# Designing a nanobody against MqsR

This site on the mRNA interferase MqsR poses a problem of mixed chemistry. Its helices set hydrophobic side chains beside a histidine, a serine and a glutamate, and a neighboring strand presents polar backbone. A binder has to cover the greasy surface without leaving buried polar groups short of partners.

Target sequence: MEKGTPHCKLPALKALVHAGQVRATYSALSGAAALGLDFSAMVEIVLALTPRDFHKSMTTHADHRIWQDVYCPVTAMGAVYLKLTVLDGVLIVSFKEL

Starting nanobody: QLQLVESGGGLVQPGGSLRLSCEASGSISNILMTAWYRQAPGKQRELVAWIYRSGSTDYADSVKGRFTISRDNAKNTVYLQMNSLRPEDTAIYYCAAIKLGRYSAQIHWGKGTPVTVSS

All structures and binding outcomes here are computed predictions, and none comes from an experiment. Residues are numbered sequentially along each chain, not by an antibody scheme. Each round edits the incumbent, the best design so far, and is judged against it.

## Round 1: L32F

L32F, in CDR1, raises predicted affinity and becomes the incumbent. The leucine rests on target Val43 and Leu47, while phenylalanine keeps both and also reaches Glu44. The larger ring probably covers this helix face more fully. Elsewhere, binder Ile98 gains contact with target Ala19.

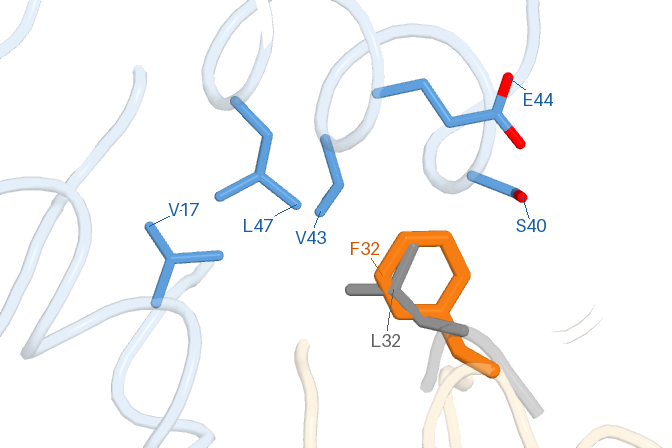
L32F, with the old side chain gray, the new one orange, and target Val17, Ser40, Val43, Glu44 and Leu47 blue. The close-ups each come from a single predicted structure, whose polar contacts are dashed; a bond that most other predictions lack is treated as absent in the text.

## Round 2: I107L

With I107L, in CDR3, predicted affinity falls. Either isomer touches target Ala19, but binder Ile98 loses its own contact with that alanine. Moving the side-chain branch may disturb the neighboring packing, and Ile107 stays.

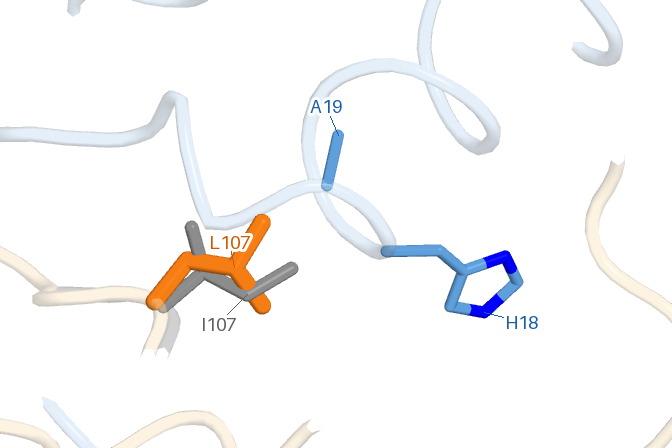
I107L beside target His18 and Ala19.

## Round 3: L100Y

The CDR3 edit L100Y lowers predicted affinity sharply. Leucine lies against target Phe39, Ser40 and Val43, whereas the tyrosine variant cannot be placed reliably on the target. A long ring with a polar tip may fit this largely hydrophobic patch poorly. Leucine is kept.

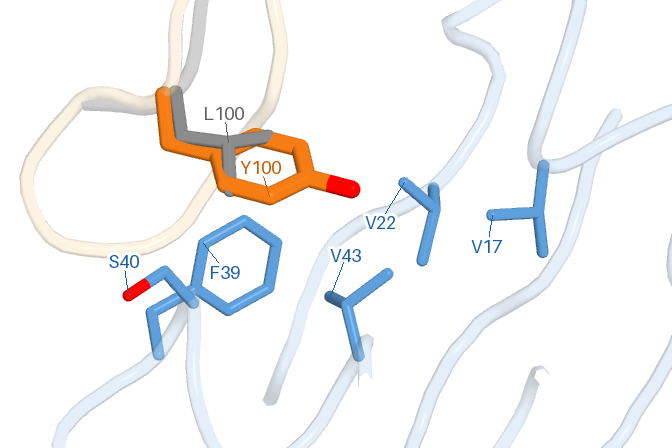
L100Y among target Val17, Val22, Phe39, Ser40 and Val43.

## Round 4: Y103S

Y103S, in CDR3, leaves predicted affinity about level, so the incumbent stands. Both residues touch target Leu29 and form a backbone-to-backbone hydrogen bond with target Ala24. That bond needs no particular side chain, which may be why the ring is dispensable.

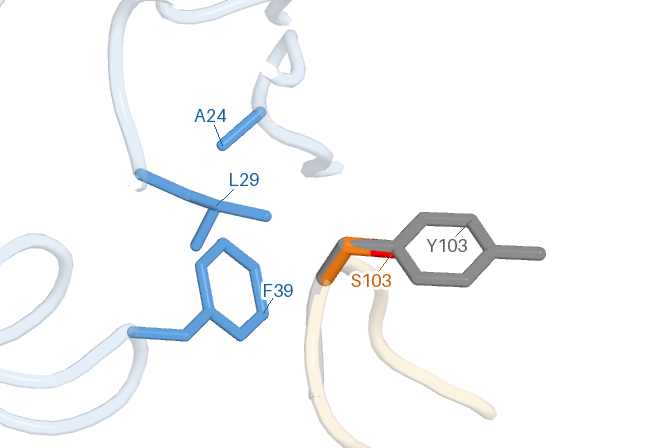
Y103S with target Ala24, Leu29 and Phe39.

## Round 5: I98N

After I98N, in CDR3, predicted affinity falls steeply. Isoleucine covers target His18, Ala19 and Gly20, while asparagine instead hydrogen-bonds to the backbone of His18 and Gly20. Binder Phe32 also loses target Glu44, and binder Leu100 loses target Val43. The new bonds apparently fail to repay the lost packing and the cost of stripping water from an amide. The edit is dropped.

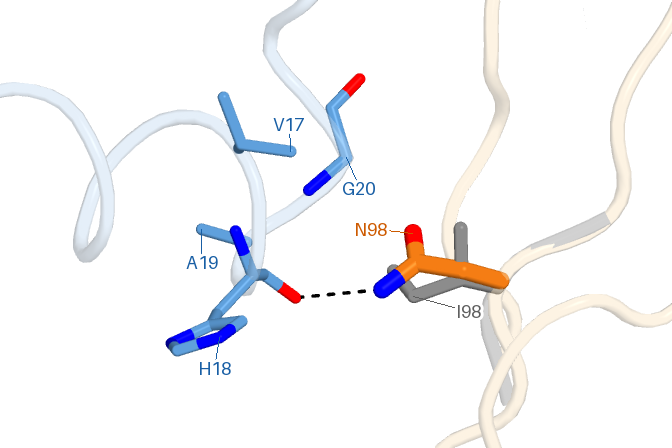
I98N next to target Val17, His18, Ala19 and Gly20.

## Round 6: Y52L, Y103S, S104Y

Together, Y52L, Y103S and S104Y lower predicted affinity and are set aside. In CDR2, Leu52 still meets target Leu47 but lacks the tyrosine's hydrogen bond to target His18. In CDR3, Ser103 keeps the bond to target Ala24 but loses Leu29, and Tyr104 only grazes target Arg23, against which the serine rested. Binder Ile98 and Leu100 also lose target Ala19 and Val43, respectively. The loosening is widespread and cannot be assigned to one edit.

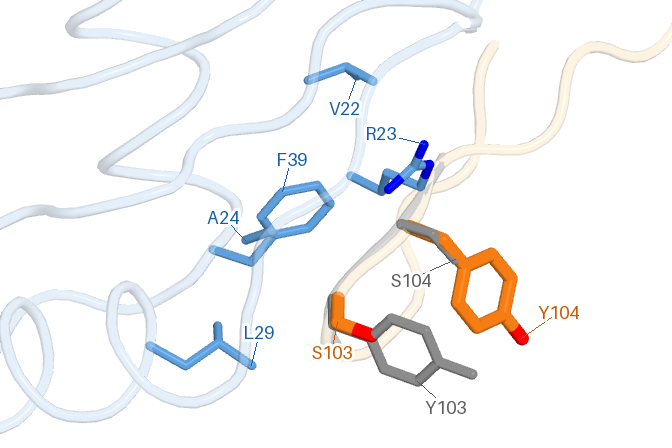
Y103S and S104Y with target Val22, Arg23, Ala24, Leu29 and Phe39.

## Round 7: R53K, R102G, Y103N, S104D

R53K, R102G, Y103N and S104D bring a large fall in predicted affinity, and none is kept. In the incumbent, Arg53 hydrogen-bonds to target Ser40 and forms a salt bridge with Glu44, while binder Arg102 only brushes target Leu29 and Phe39. The variant has no dependable binding geometry, so the cause is unresolved. Placing aspartate near target Arg23 is evidently not enough to rescue the set.

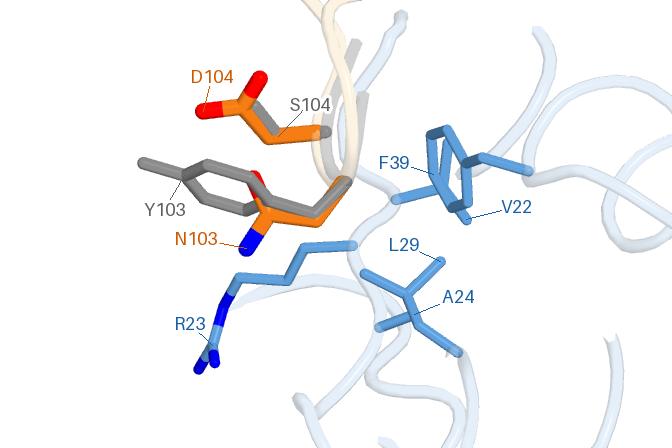
Y103N and S104D with target Val22, Arg23, Ala24, Leu29 and Phe39.

## Round 8: R53K, L100I, R102Q, S104R

With R53K, L100I, R102Q and S104R, predicted affinity falls far below that of the incumbent, which remains. No trustworthy complex emerges. Binder Arg104 might repel target Arg23, and isoleucine might fit target Phe39 and Val43 less well than leucine. R53K is shared with round 7 but is never tested alone.

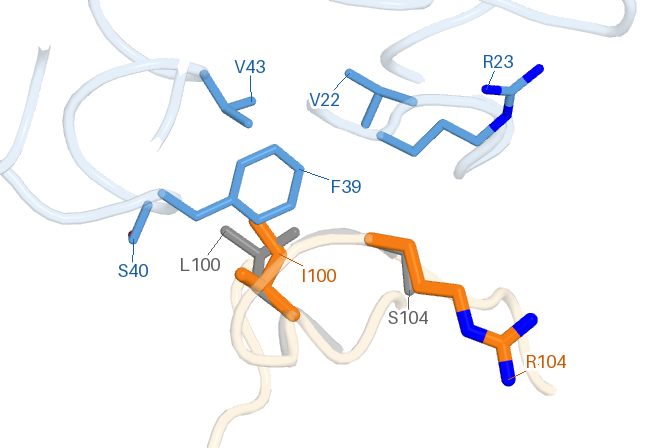
L100I and S104R near target Val22, Arg23, Phe39, Ser40 and Val43.

## Round 9: S104G

S104G alone sends predicted affinity sharply down. Serine leans on target Arg23, and without its side chain the nanobody's placement becomes uncertain. Glycine may make the loop too flexible between binder Tyr103 and Ala105, whose backbones bond to target Ala24 and Val22. Serine is retained.

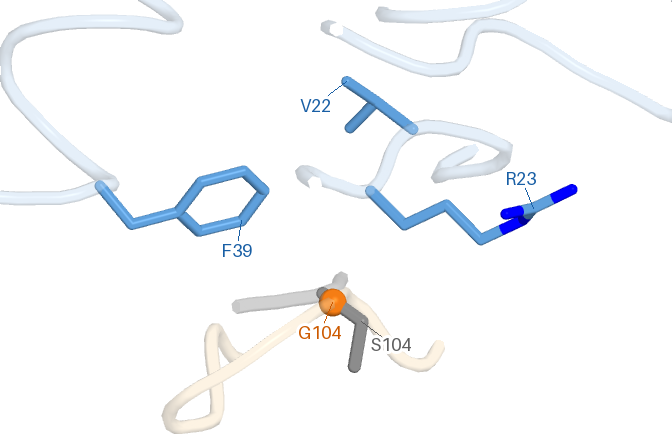
S104G beside target Val22, Arg23 and Phe39.

## Round 10: Y52L, R102Y, Y103S, I107L

Combining Y52L, R102Y, Y103S and I107L lowers predicted affinity, so the incumbent holds. Binder Leu52 gains target Glu44 but gives up the hydrogen bond to His18. Binder Tyr102 picks up target Leu29 as Ser103 leaves it. Binder Ile98, Leu100 and Ser104 lose target Ala19, Val43 and Arg23, respectively. I107L is unfavorable alone and plausibly contributes.

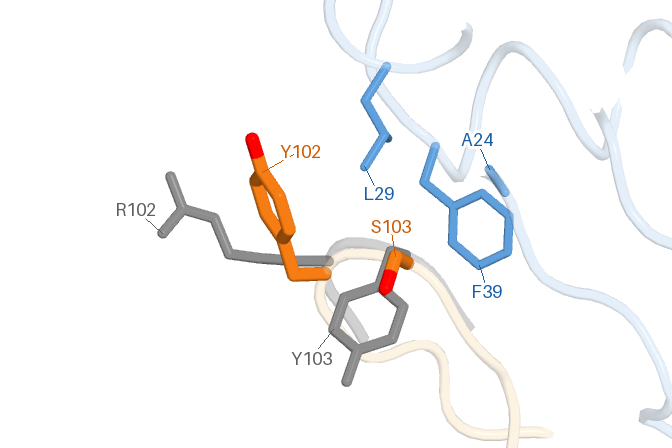
Y103S and R102Y with target Ala24, Leu29 and Phe39.

## Round 11: M33E, S56R, I98V

With M33E, S56R and I98V, predicted affinity rises, and all three carry forward. In CDR1, Glu33 preserves methionine's contact with target His18 and adds a hydrogen bond, a natural pairing of carboxylate and imidazole. Binder Tyr52 loses its bond to that histidine, and binder Ser104 eases off target Arg23. The smaller Val98 retains only target Gly20, and binder Arg56 finds no steady partner. The new hydrogen bond is a plausible explanation, but no variant isolates it.

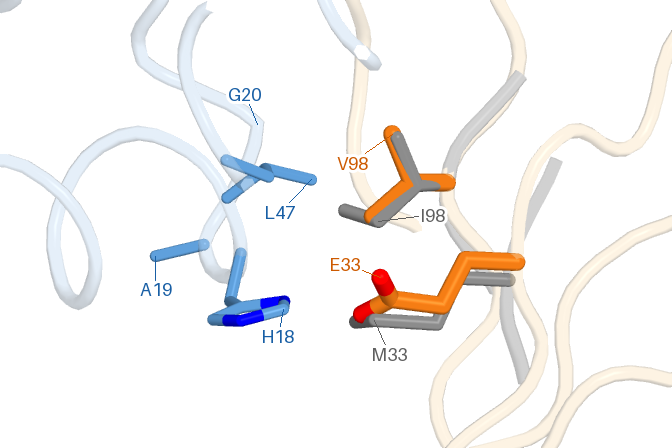
I98V and M33E with target His18, Ala19, Gly20 and Leu47.

## Round 12: Y52F, G101D, I107V

Y52F, G101D and I107V make predicted affinity fall and are discarded. Like their predecessors, binder Phe52 sits against target His18 and Leu47, Asp101 skims target Phe39, and Val107 meets target Ala19. The contacts do not explain the loss.

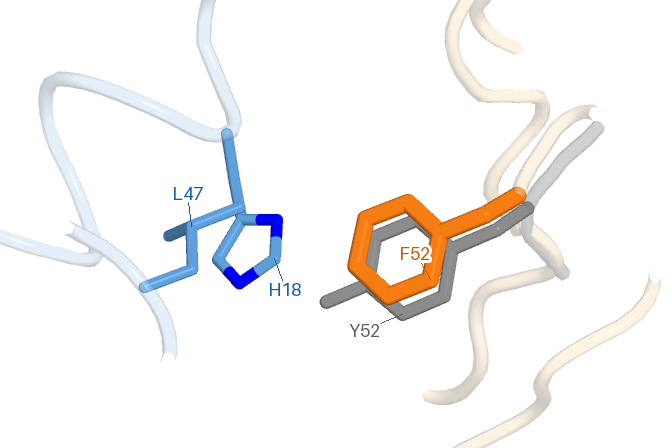
Y52F beside target His18 and Leu47.

## Round 13: Y52L, G101Y, Y103S, S104T

Y52L, G101Y, Y103S and S104T raise predicted affinity and give a new incumbent. Binder Leu52 keeps target Leu47 and releases His18, Ser103 preserves the tyrosine's contacts, and binder positions 101 and 104 remain peripheral.

The new contacts come from unedited CDR2 residues. Ser54 hydrogen-bonds to target Glu44, while Arg56 bonds to the backbone of target Leu47 and lies against Ala48. CDR2 may be settling differently on the helix. Y52L and Y103S also appear in the unfavorable sets of rounds 6 and 10, so the accompanying residues seem to matter.

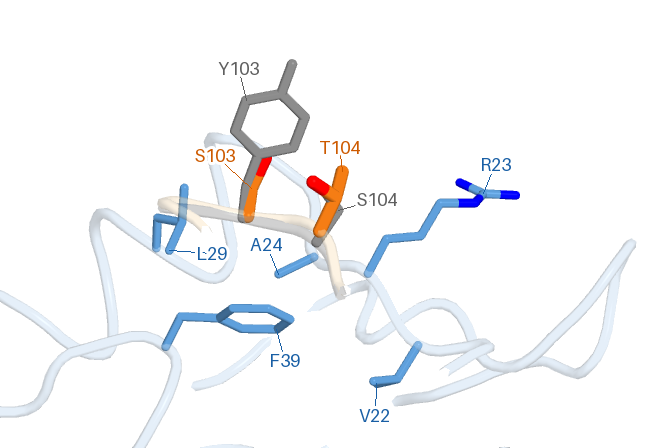
Y103S and S104T with target Val22, Arg23, Ala24, Leu29 and Phe39.

## Round 14: E33R, R56S, S103Y

After E33R, R56S and S103Y, predicted affinity falls heavily, and the incumbent stays. Binder Arg33 still hydrogen-bonds to target His18 and even reaches its backbone. However, Ser56 loses the arginine's hold on target Leu47 and Ala48, and binder Leu52 also leaves target Leu47. Tyr103 matches serine's contacts, and the reverse swap is neutral in round 4. Suspicion therefore rests on the weakened CDR2 contacts, the charge reversal at position 33, or both.

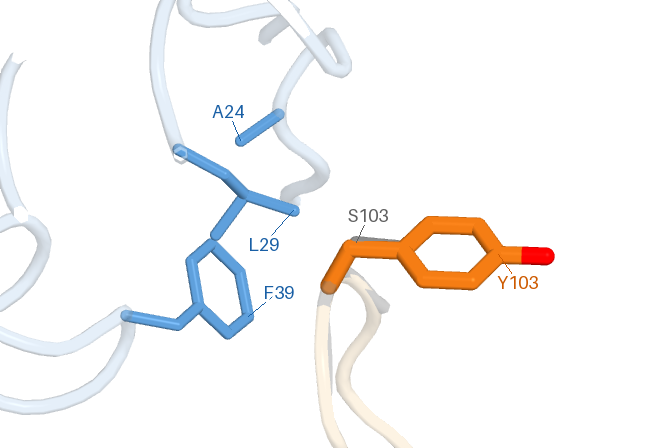
S103Y with target Ala24, Leu29 and Phe39.

## Round 15: E33P, S54T, A105L

E33P, S54T and A105L lower predicted affinity greatly and are not adopted. The variant has no reliable pose, so explanations are tentative. Proline removes the carboxylate that bonds to target His18, and threonine may disturb the bond to target Glu44. Leucine may crowd the spot where alanine fits against target Gly20 and pairs with the backbone of Val22.

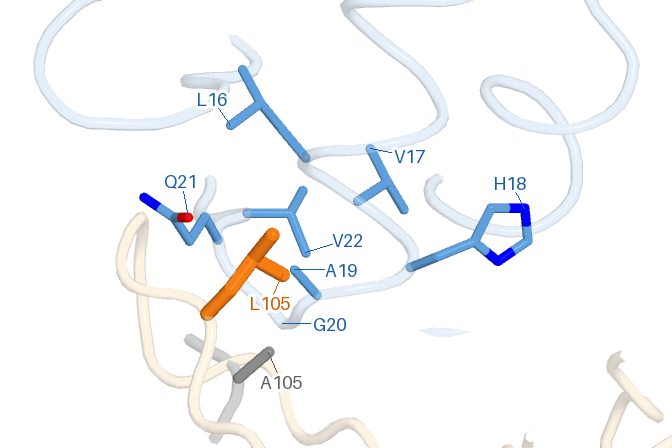
A105L, with the variant laid onto the incumbent's pose, beside target Leu16 through Val22.

## Round 16: F32W, S54H, V98F

With F32W, S54H and V98F, predicted affinity falls a long way, and the edits are dropped. Each enlarges a contacting side chain: Phe32 on target Val43, Glu44 and Leu47, Ser54 on target Glu44, and Val98 on target Gly20. Crowding is a reasonable guess, though there is no convincing complex to check it against.

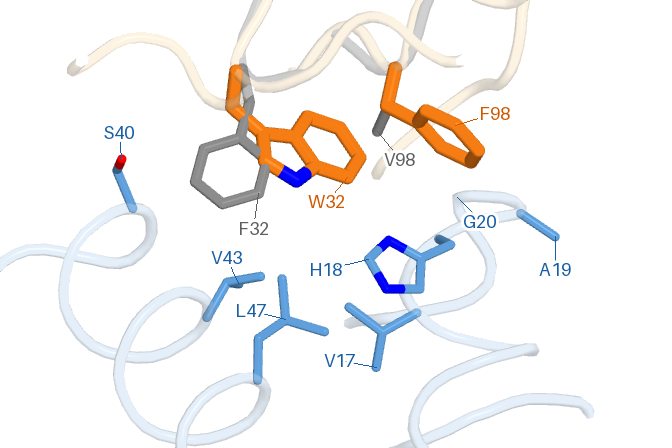
F32W and V98F, laid onto the incumbent's pose, near target His18, Ala19, Gly20, Val43 and Leu47.

## The final design

The best design is the round 13 incumbent, whose predicted affinity is far above that of the start and whose interface is confidently modelled. It carries L32F, M33E, Y52L, S56R, I98V, G101Y, Y103S and S104T.

Final nanobody: QLQLVESGGGLVQPGGSLRLSCEASGSISNIFETAWYRQAPGKQRELVAWILRSGRTDYADSVKGRFTISRDNAKNTVYLQMNSLRPEDTAIYYCAAVKLYRSTAQIHWGKGTPVTVSS

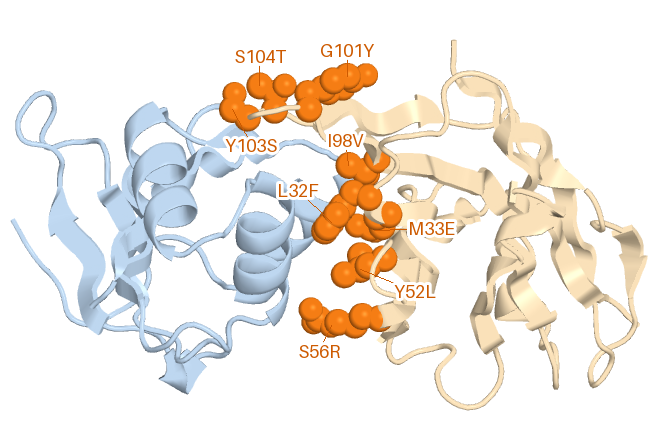
The whole final complex, with the target pale blue, the binder pale orange and the side chains that differ from the start as orange spheres.

## What MqsR wants from a binder

The predictions favor hydrophobic cover of the target helix from Phe39 to Ala48, supplied by binder Phe32, Leu52 and Leu100, with hydrogen bonds alongside from Ser54 and Arg56. Around target His18 they favor an acceptor, binder Glu33, backed by binder Trp50 and framework Leu47. Compact nonpolar side chains at binder positions 98, 105 and 107 cover target Ala19 and Gly20. The backbones of binder positions 103 and 105 pair with the target strand, with serine or tyrosine tolerated at 103 and serine or threonine at 104.

Single edits argue against asparagine at binder position 98, tyrosine at 100, glycine at 104 and leucine at 107. Combined edits warn, less specifically, against further bulk at 32, 54, 98 and 105, and against giving up Glu33 and Arg56. The predictions do not favor extra hydrogen bonds when the surrounding packing on both helices loosens to make them.